Interviewer: The target is a DUF4363 family protein from an Acidimicrobiia bacterium: MSATRLRGLVASTLVVLVLSSCSAARPSWEVWDLTWATAQSAVPSASALVASGESGLCDSGLAQLRSIRSDLVPTPEPLLDETMNDWIETAEAALFACPPINDESYEAAFAELDQLEAAIESLIAGR

The starting binder is a nanobody, numbered sequentially rather than by an antibody scheme: QVQLQESGGGLVQAGGSLRLSCAASGSIASFDYVGWYRQAPGKLRELVAAIISDGRIRYADSVKGRFTISRDNAKNTVYLQMNSLKAEDTAVYYCNASVKRGGYDYDYWGQGTQVTVSS

Folding the sequences together gives this model.
Amino acid sequence: MSATRLRGLVASTLVVLVLSSCSAARPSWEVWDLTWATAQSAVPSASALVASGESGLCDSGLAQLRSIRSDLVPTPEPLLDETMNDWIETAEAALFACPPINDESYEAAFAELDQLEAAIESLIAGR
Amino acid sequence: QVQLQESGGGLVQAGGSLRLSCAASGSIASFDYVGWYRQAPGKLRELVAAIISDGRIRYADSVKGRFTISRDNAKNTVYLQMNSLKAEDTAVYYCNASVKRGGYDYDYWGQGTQVTVSS
């Protein structure tokens, strides 16, 4: 079952309970962690791309990321939202540009992704 | 508030052509990303073609040279011209777009249009 069914139930419940905060409900860490793991699996490592020699990993990864990105933000922690948006944008740019092996700009984008993931994981650990 | 509606799908013989359209209810000029994806029965959704805000275009290898993506900002419409169609192009085709507004990314998907290529 997709995460979409869980969000439908949450939305219905929140409408009944009166929206005193005037903000959209944030997902639980339990639900969001699954979405984040799915997003990470959509992005192959730079070494996997080099080893495979296939542009198809970028195409399938881009399709997967595009289908789930609206579920990644808002995150459970407001301080994480901007870093998550940066990760999404950087990941999509890398997959979109999916270059020949040894392109320095491609390697730089994947290095930036590693840094953003480390920042995200640090915020997750501090919860 | 933005809605995307695909049209132009249908049944066509192999070697034929179709032009898909994706009409947006908001200004297409504000989108940072527009693209076409497709999903065949029993398969995962895959990229067909996309345009990003700086004008770069990506095509899937399987459609390169046969399909052309374009946008018409005046008509708030994204197009996919599909030539030399093959049976393996049979799928539901989805329009996808996103826009950054007030520091947030807003992402939209159409409901899809069926393309069926017969031999």
């Amino acid at each position: 079952m997709s995460a979409t069914r869980l969000r439908g139930l949450v939305a219905s419940t929140l409408v009944v309970l009166v929206l005193s905060s005037c903000s959209a409900a944030r997902p639980s860490w339990e639900v969001w962690d699954l979405t984040w793991a799915t997003a990470q699996s959509a992005v192959p490592s730079a070494s996997a791309l080099v080893a495979s020699g296939e542009s198809g990993l970028c195409d399938s990864g881009l399709a997967q990321l595009r289908s789930i990105r609206s579920d990644l933000v808002p995150t459970p922690e407001p301080l994480l939202d901007e870093t998550m948006n940066d990760w999404i944008e950087t990941a999509e740019a890398a997959l979109f540009a999916c270059p020949p092996i040894n392109d320095e700009s491609y390697e730089a984008a994947f290095a930036e992704l590693d840094q953003l993931e480390a920042a995200i994981e640090s915020l997750i650990a501090g919860r | 508030q933005v809605q995307l509606q695909e049209s132009g799908g249908g049944l066509v013989q192999a070697g034929g052509s179709l032009r898909l359209s994706c009409a947006a209810s908001g200004s297409i000029a504000s989108f940072d990303y527009v693209g076409w994806y497709r999903q065949a029965p029993g398969k995962l959704r895959e990229l067909v073609a996309a345009i990003i805000s700086d004008g770069r275009i990506r095509y899937a290898d399987s459609v390169k040279g046969r399909f052309t993506i374009s946008r018409d900002n005046a008509k708030n419409t994204v197009y996919l011209q599909m030539n030399s169609l093959k049976a393996e192009d049979t799928a539901v085709y989805y329009c996808n777009a996103s826009v950054k507004r007030g520091g947030y990314d807003y992402d939209y998907w159409g409901q899809g249009t069926q393309v069926t290529v017969s031999s």

How does it sit?

Designer: Against a mostly helical surface. Target Arg66 is central, meeting binder Tyr33, Tyr37, Asn96, Ser98, Asp107 and Trp109. The binder's CDR2 covers target Phe96, its CDR3 forms salt bridges with Arg66, Arg69 and Glu89, and its framework reaches Ser55, Asp59, Leu62 and Ala63. All structures and outcomes here come from computation, not measurement.

Interviewer: Does the binder mutation p.Ala97Met hurt or help binding?

Designer: Neither, by prediction. Alanine and methionine at this CDR3 position both just graze target Arg66. Binder Arg45 gains contact with target Ala63, to no evident benefit, so the working design keeps alanine.

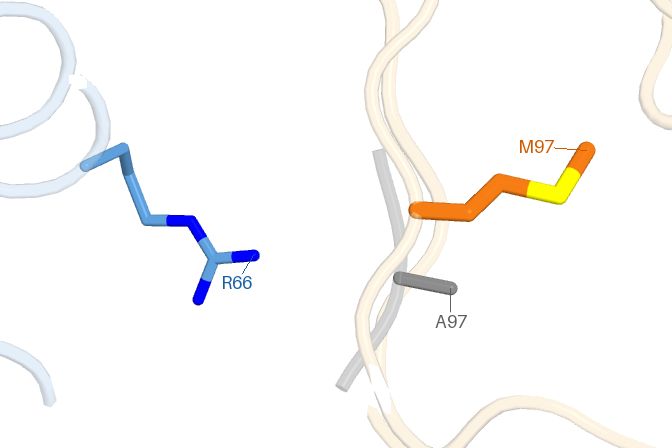
Binder p.Ala97Met near target Arg66, with the old side chain gray, the new one orange and target residues blue. Only one of the repeated predictions is pictured each time, with dashes for its possible hydrogen bonds; the description keeps to bonds found in a majority of the models.

Interviewer: Does p.Gly103Gln improve binding, or is it a liability?

Designer: It's a predicted liability, so glycine stays. Gly103 in CDR3 only brushes target Asn85, yet the mutant has no reliable placement. That faint contact explains little; perhaps the loop needs glycine's backbone freedom.

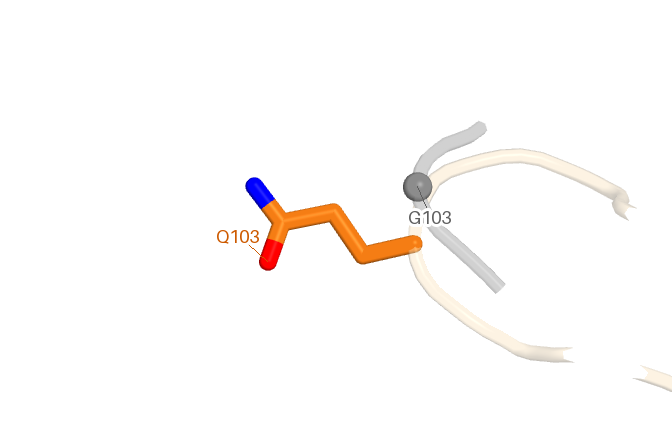
Binder p.Gly103Gln, with no target residue near enough to draw.

Interviewer: What consequence does p.Ala50Val have?

Designer: Predicted binding becomes much weaker, and alanine stays. Ala50 in CDR2 lightly touches target Phe96, whereas the valine mutant cannot be positioned with confidence. A branched side chain may crowd this spot.

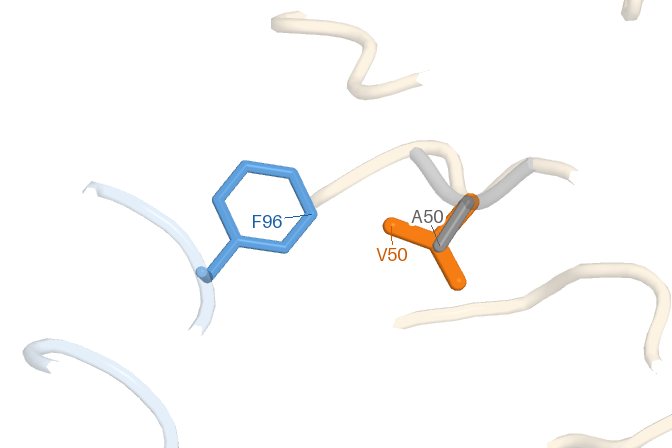
Binder p.Ala50Val, overlaid on the earlier pose, with target Phe96.

Interviewer: Does p.Ile52Phe/p.Ser98Arg hurt or help?

Designer: It hurts badly in the prediction and is dropped. Binder Ile52 rests against target Phe96, and binder Ser98 hydrogen-bonds to Arg66; the mutant has no dependable arrangement. Extra bulk or a positive charge near Arg66 could be responsible, but the mutations aren't separated.

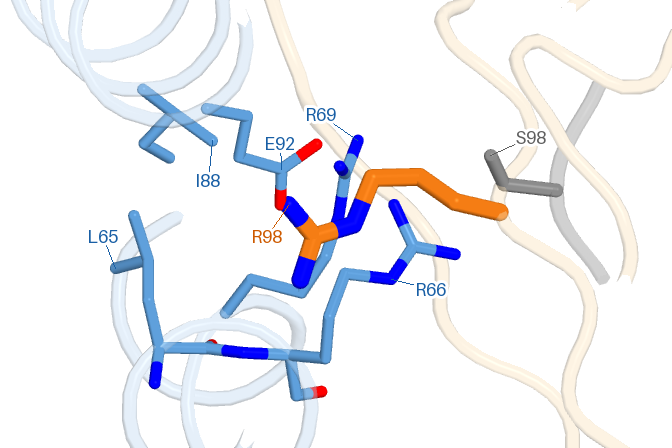
Binder p.Ser98Arg, overlaid on the earlier pose, with target Leu65, Arg66, Arg69, Ile88 and Glu92.

Interviewer: Is p.Ala50Asn an improvement or a liability?

Designer: A large predicted liability, so it isn't kept. Alanine's light touch on target Phe96 gives way to an uncertain complex. Asparagine is bigger and polar, probably a poor fit beside that aromatic ring.

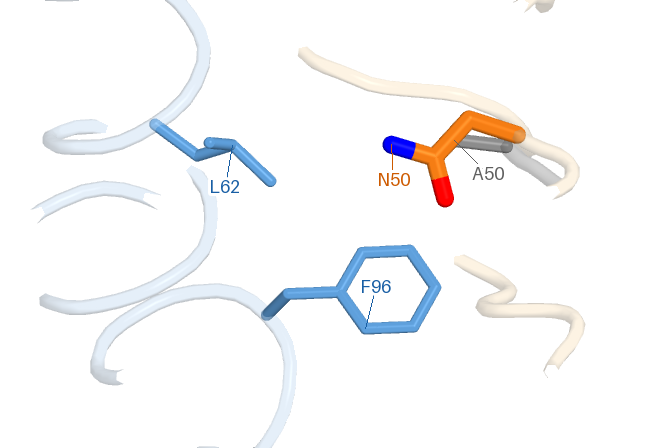
Binder p.Ala50Asn, overlaid on the earlier pose, with target Leu62 and Phe96.

Interviewer: What does p.Tyr33Lys/p.Arg58His do to binding?

Designer: Modelled binding becomes far weaker, and both are discarded. Tyr33 in CDR1 lies against target Arg66. Arg58 in CDR2 forms a salt bridge with target Asp59, leans on Phe96 and hydrogen-bonds to its backbone. The mutant finds no convincing fit. Lysine might repel Arg66, and histidine is shorter and mostly uncharged, so either could be at fault.

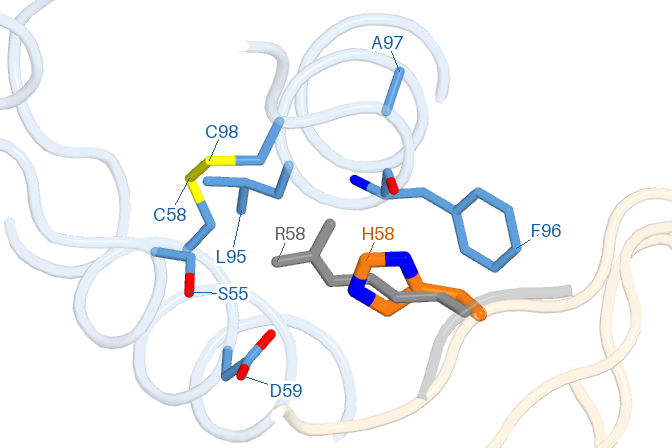
Binder p.Arg58His, overlaid on the earlier pose, with target residues including Asp59, Phe96 and Cys98.

Interviewer: Does p.Tyr33Arg/p.Asp105Glu hurt or help?

Designer: It is predicted to hurt greatly, so neither carries forward. Binder Tyr33 contacts target Arg66, and binder Asp105 pairs with Arg69; the mutant's position is unresolved. Glutamate preserves the charge but lengthens the side chain, while arginine brings like charges together. The blame can't be divided.

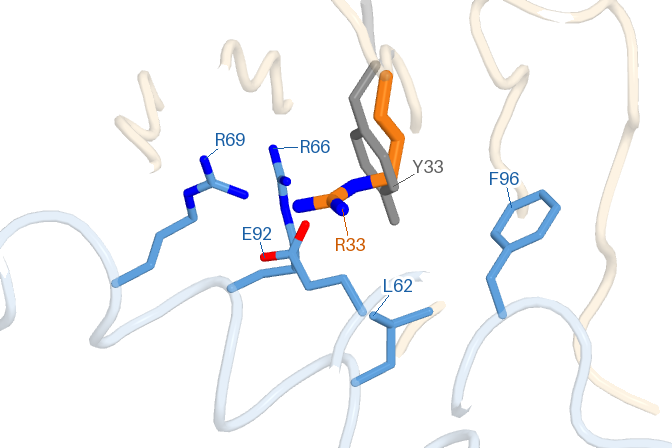
Binder p.Tyr33Arg, overlaid on the earlier pose, with target Leu62, Arg66, Arg69, Glu92 and Phe96.

Interviewer: Does p.Asp105Ser improve binding, or is it a liability?

Designer: It improves predicted binding and joins the working design. In CDR3, the salt bridge to target Arg69 becomes a hydrogen bond. Target Glu89 is also nearby, so a neutral hydroxyl may suit these mixed charges better than an acid does.

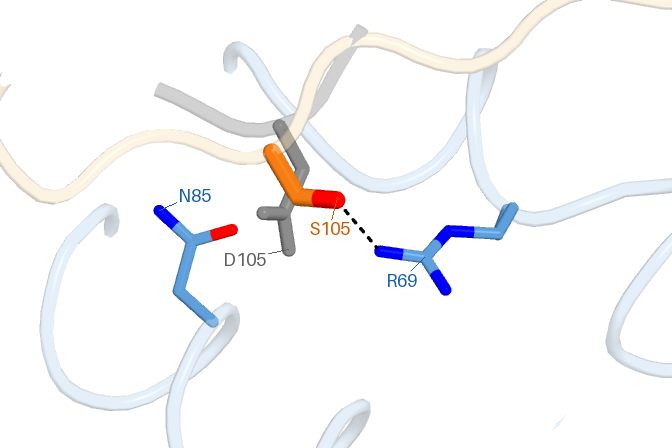
Binder p.Asp105Ser with target Arg69 and Asn85.

Interviewer: What follows from p.Tyr33Ile/p.Ser98Ala?

Designer: Computed binding becomes much weaker, and the pair is dropped. In the working design, Tyr33 lies against target Arg66 and Phe96, while Ser98 only skims Arg66 and Arg69. The mutant can't be placed reliably. Every mutant replacing Tyr33 has fared badly, suggesting its ring matters, though each carries a second mutation.

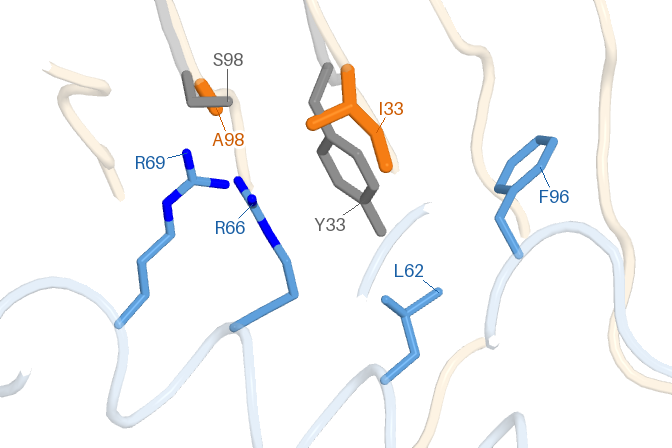
Binder p.Tyr33Ile/p.Ser98Ala with target Leu62, Arg66, Arg69 and Phe96.

Interviewer: Does p.Asp107Arg hurt or help?

Designer: It hurts severely in the model, so aspartate stays. Asp107 in CDR3 forms a salt bridge with target Arg66 and sits against Arg69. Reversing its charge leaves no trustworthy complex, plausibly because both target arginines repel it.

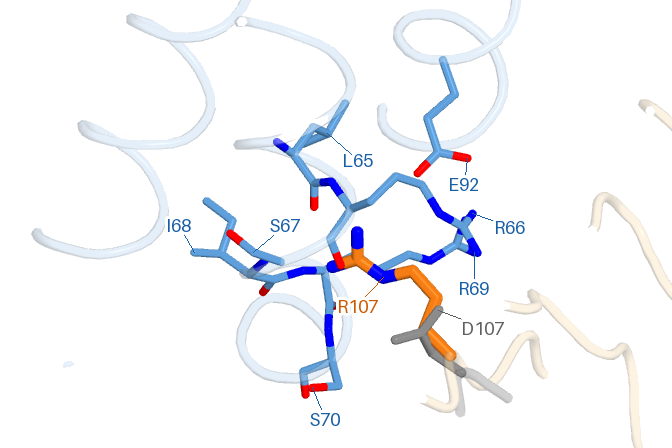
Binder p.Asp107Arg, overlaid on the earlier pose, with target residues including Arg66, Arg69 and Glu92.

Interviewer: Is p.Ala50Pro an improvement or a liability?

Designer: A predicted improvement, and the working design takes it. Alanine by now rests against target Phe96, as does proline, and binder Arg56 regains a contact with Phe96 seen in the starting design. Proline's compact ring may fit where valine's branches don't, or may steady the CDR2 backbone.

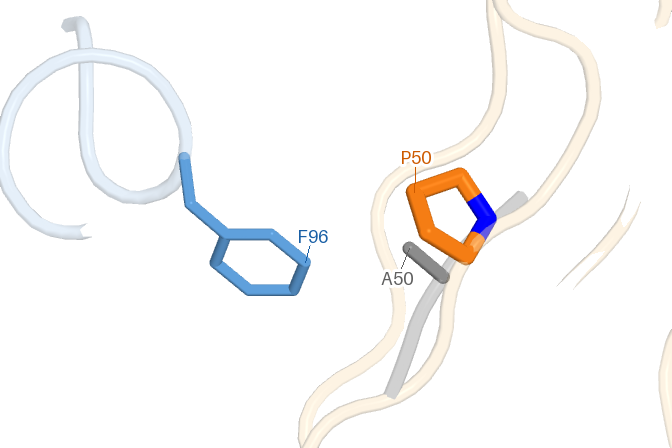
Binder p.Ala50Pro with target Phe96.

Interviewer: What consequence does p.Pro50Met have?

Designer: Expected binding becomes far weaker, so proline remains. Its fit against target Phe96 gives way to an ill-defined complex. Methionine is also nonpolar, which suggests that shape and size matter here beyond hydrophobicity.

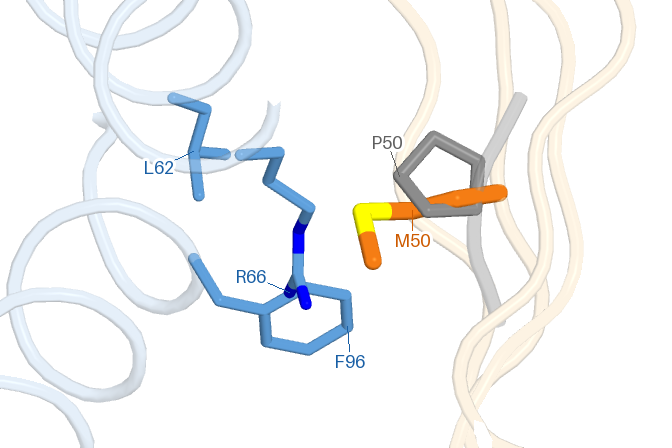
Binder p.Pro50Met with target Leu62, Arg66 and Phe96.

Interviewer: Does p.Tyr104Leu/p.Ser105Thr hurt or help?

Designer: It helps predicted binding, and both enter the working design. Binder Tyr104 contacts target Asn85; leucine reaches Asp81 and Glu82 too. Binder Ser105 at this stage only grazes Arg69, Asn85 and Glu89. Threonine nestles against Arg69, hydrogen-bonds to it and Glu89, and makes a backbone hydrogen bond to Asn85. A hydroxyl can both donate and accept, which may suit those opposite charges, but neither mutation alone can be credited.

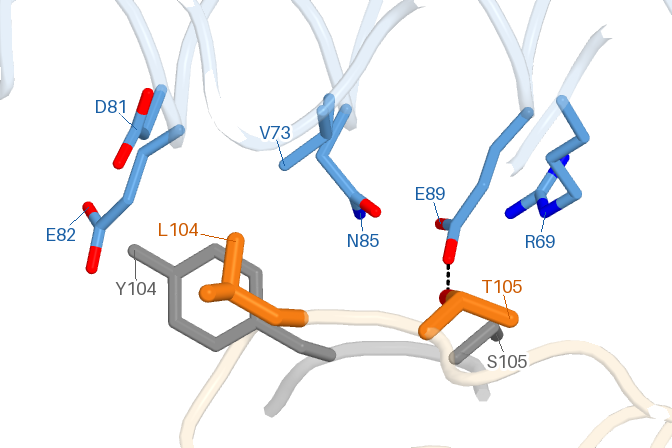
Binder p.Tyr104Leu/p.Ser105Thr with target Arg69, Val73, Asp81, Glu82, Asn85 and Glu89.

Interviewer: Does p.Asp107Thr improve binding, or is it a liability?

Designer: It's a major predicted liability and isn't adopted. Aspartate pairs with target Arg66 and contacts Arg69, while the threonine mutant has no secure placement. Since neutral and positive replacements both fare badly, the negative charge itself seems important.

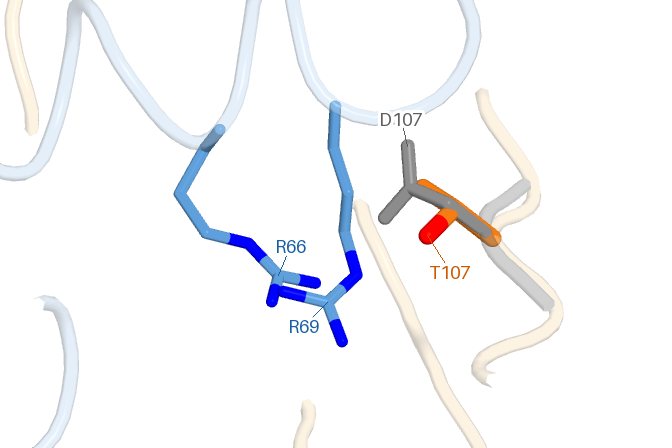
Binder p.Asp107Thr, overlaid on the earlier pose, with target Arg66 and Arg69.

Interviewer: What does p.Pro50Gln do to binding?

Designer: Predicted binding becomes much weaker, and proline stays. It sits against target Phe96, whereas the glutamine mutant's orientation is uncertain. A long, polar side chain probably overfills the space.

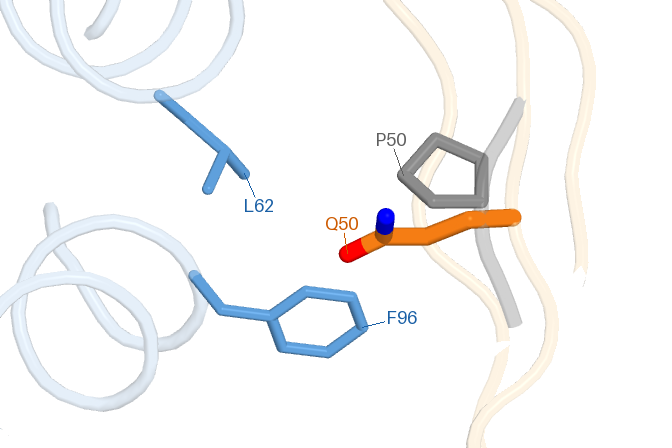
Binder p.Pro50Gln, overlaid on the earlier pose, with target Leu62 and Phe96.

Interviewer: Which design comes out best?

Designer: The one carrying p.Ala50Pro/p.Tyr104Leu/p.Asp105Thr, which has a confidently modelled interface and is predicted to bind far better than the start: QVQLQESGGGLVQAGGSLRLSCAASGSIASFDYVGWYRQAPGKLRELVAPIISDGRIRYADSVKGRFTISRDNAKNTVYLQMNSLKAEDTAVYYCNASVKRGGLTYDYWGQGTQVTVSS

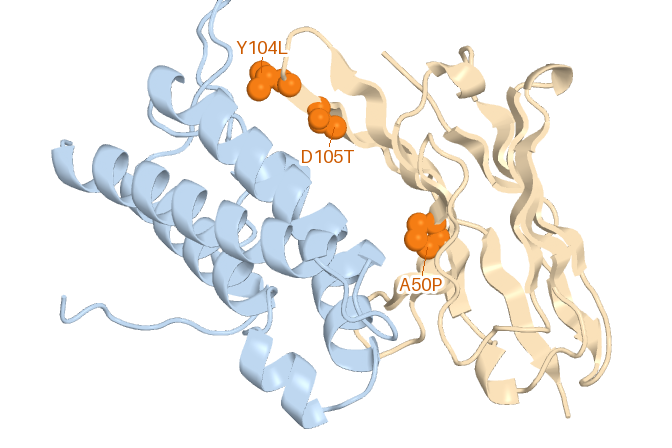
The final complex, with the target pale blue, the binder pale orange and side chains differing from the start as orange spheres.

Interviewer: What does this target want from a binder?

Designer: Around target Arg66, the predictions favor an acid at binder position 107, alongside the aromatic Tyr33, Tyr37 and Trp109 and the hydrogen-bonding Asn96 and Ser98. Against target Phe96, they favor compact proline at binder position 50, with Ile52, Arg56 and Arg58, the last also pairing with target Asp59. Apart from Asp107 and Pro50, those residues are supported by contacts or paired mutations only.

Toward target Arg69, Asn85 and Glu89, they favor a small hydroxyl side chain at binder position 105, best as threonine alongside Leu104, with Gly103 and Lys100 retained. They disfavor removing the charge at 107, putting glutamine at 103, and placing branched, long or polar side chains at 50. Adding positive charge near target Arg66 is also best avoided.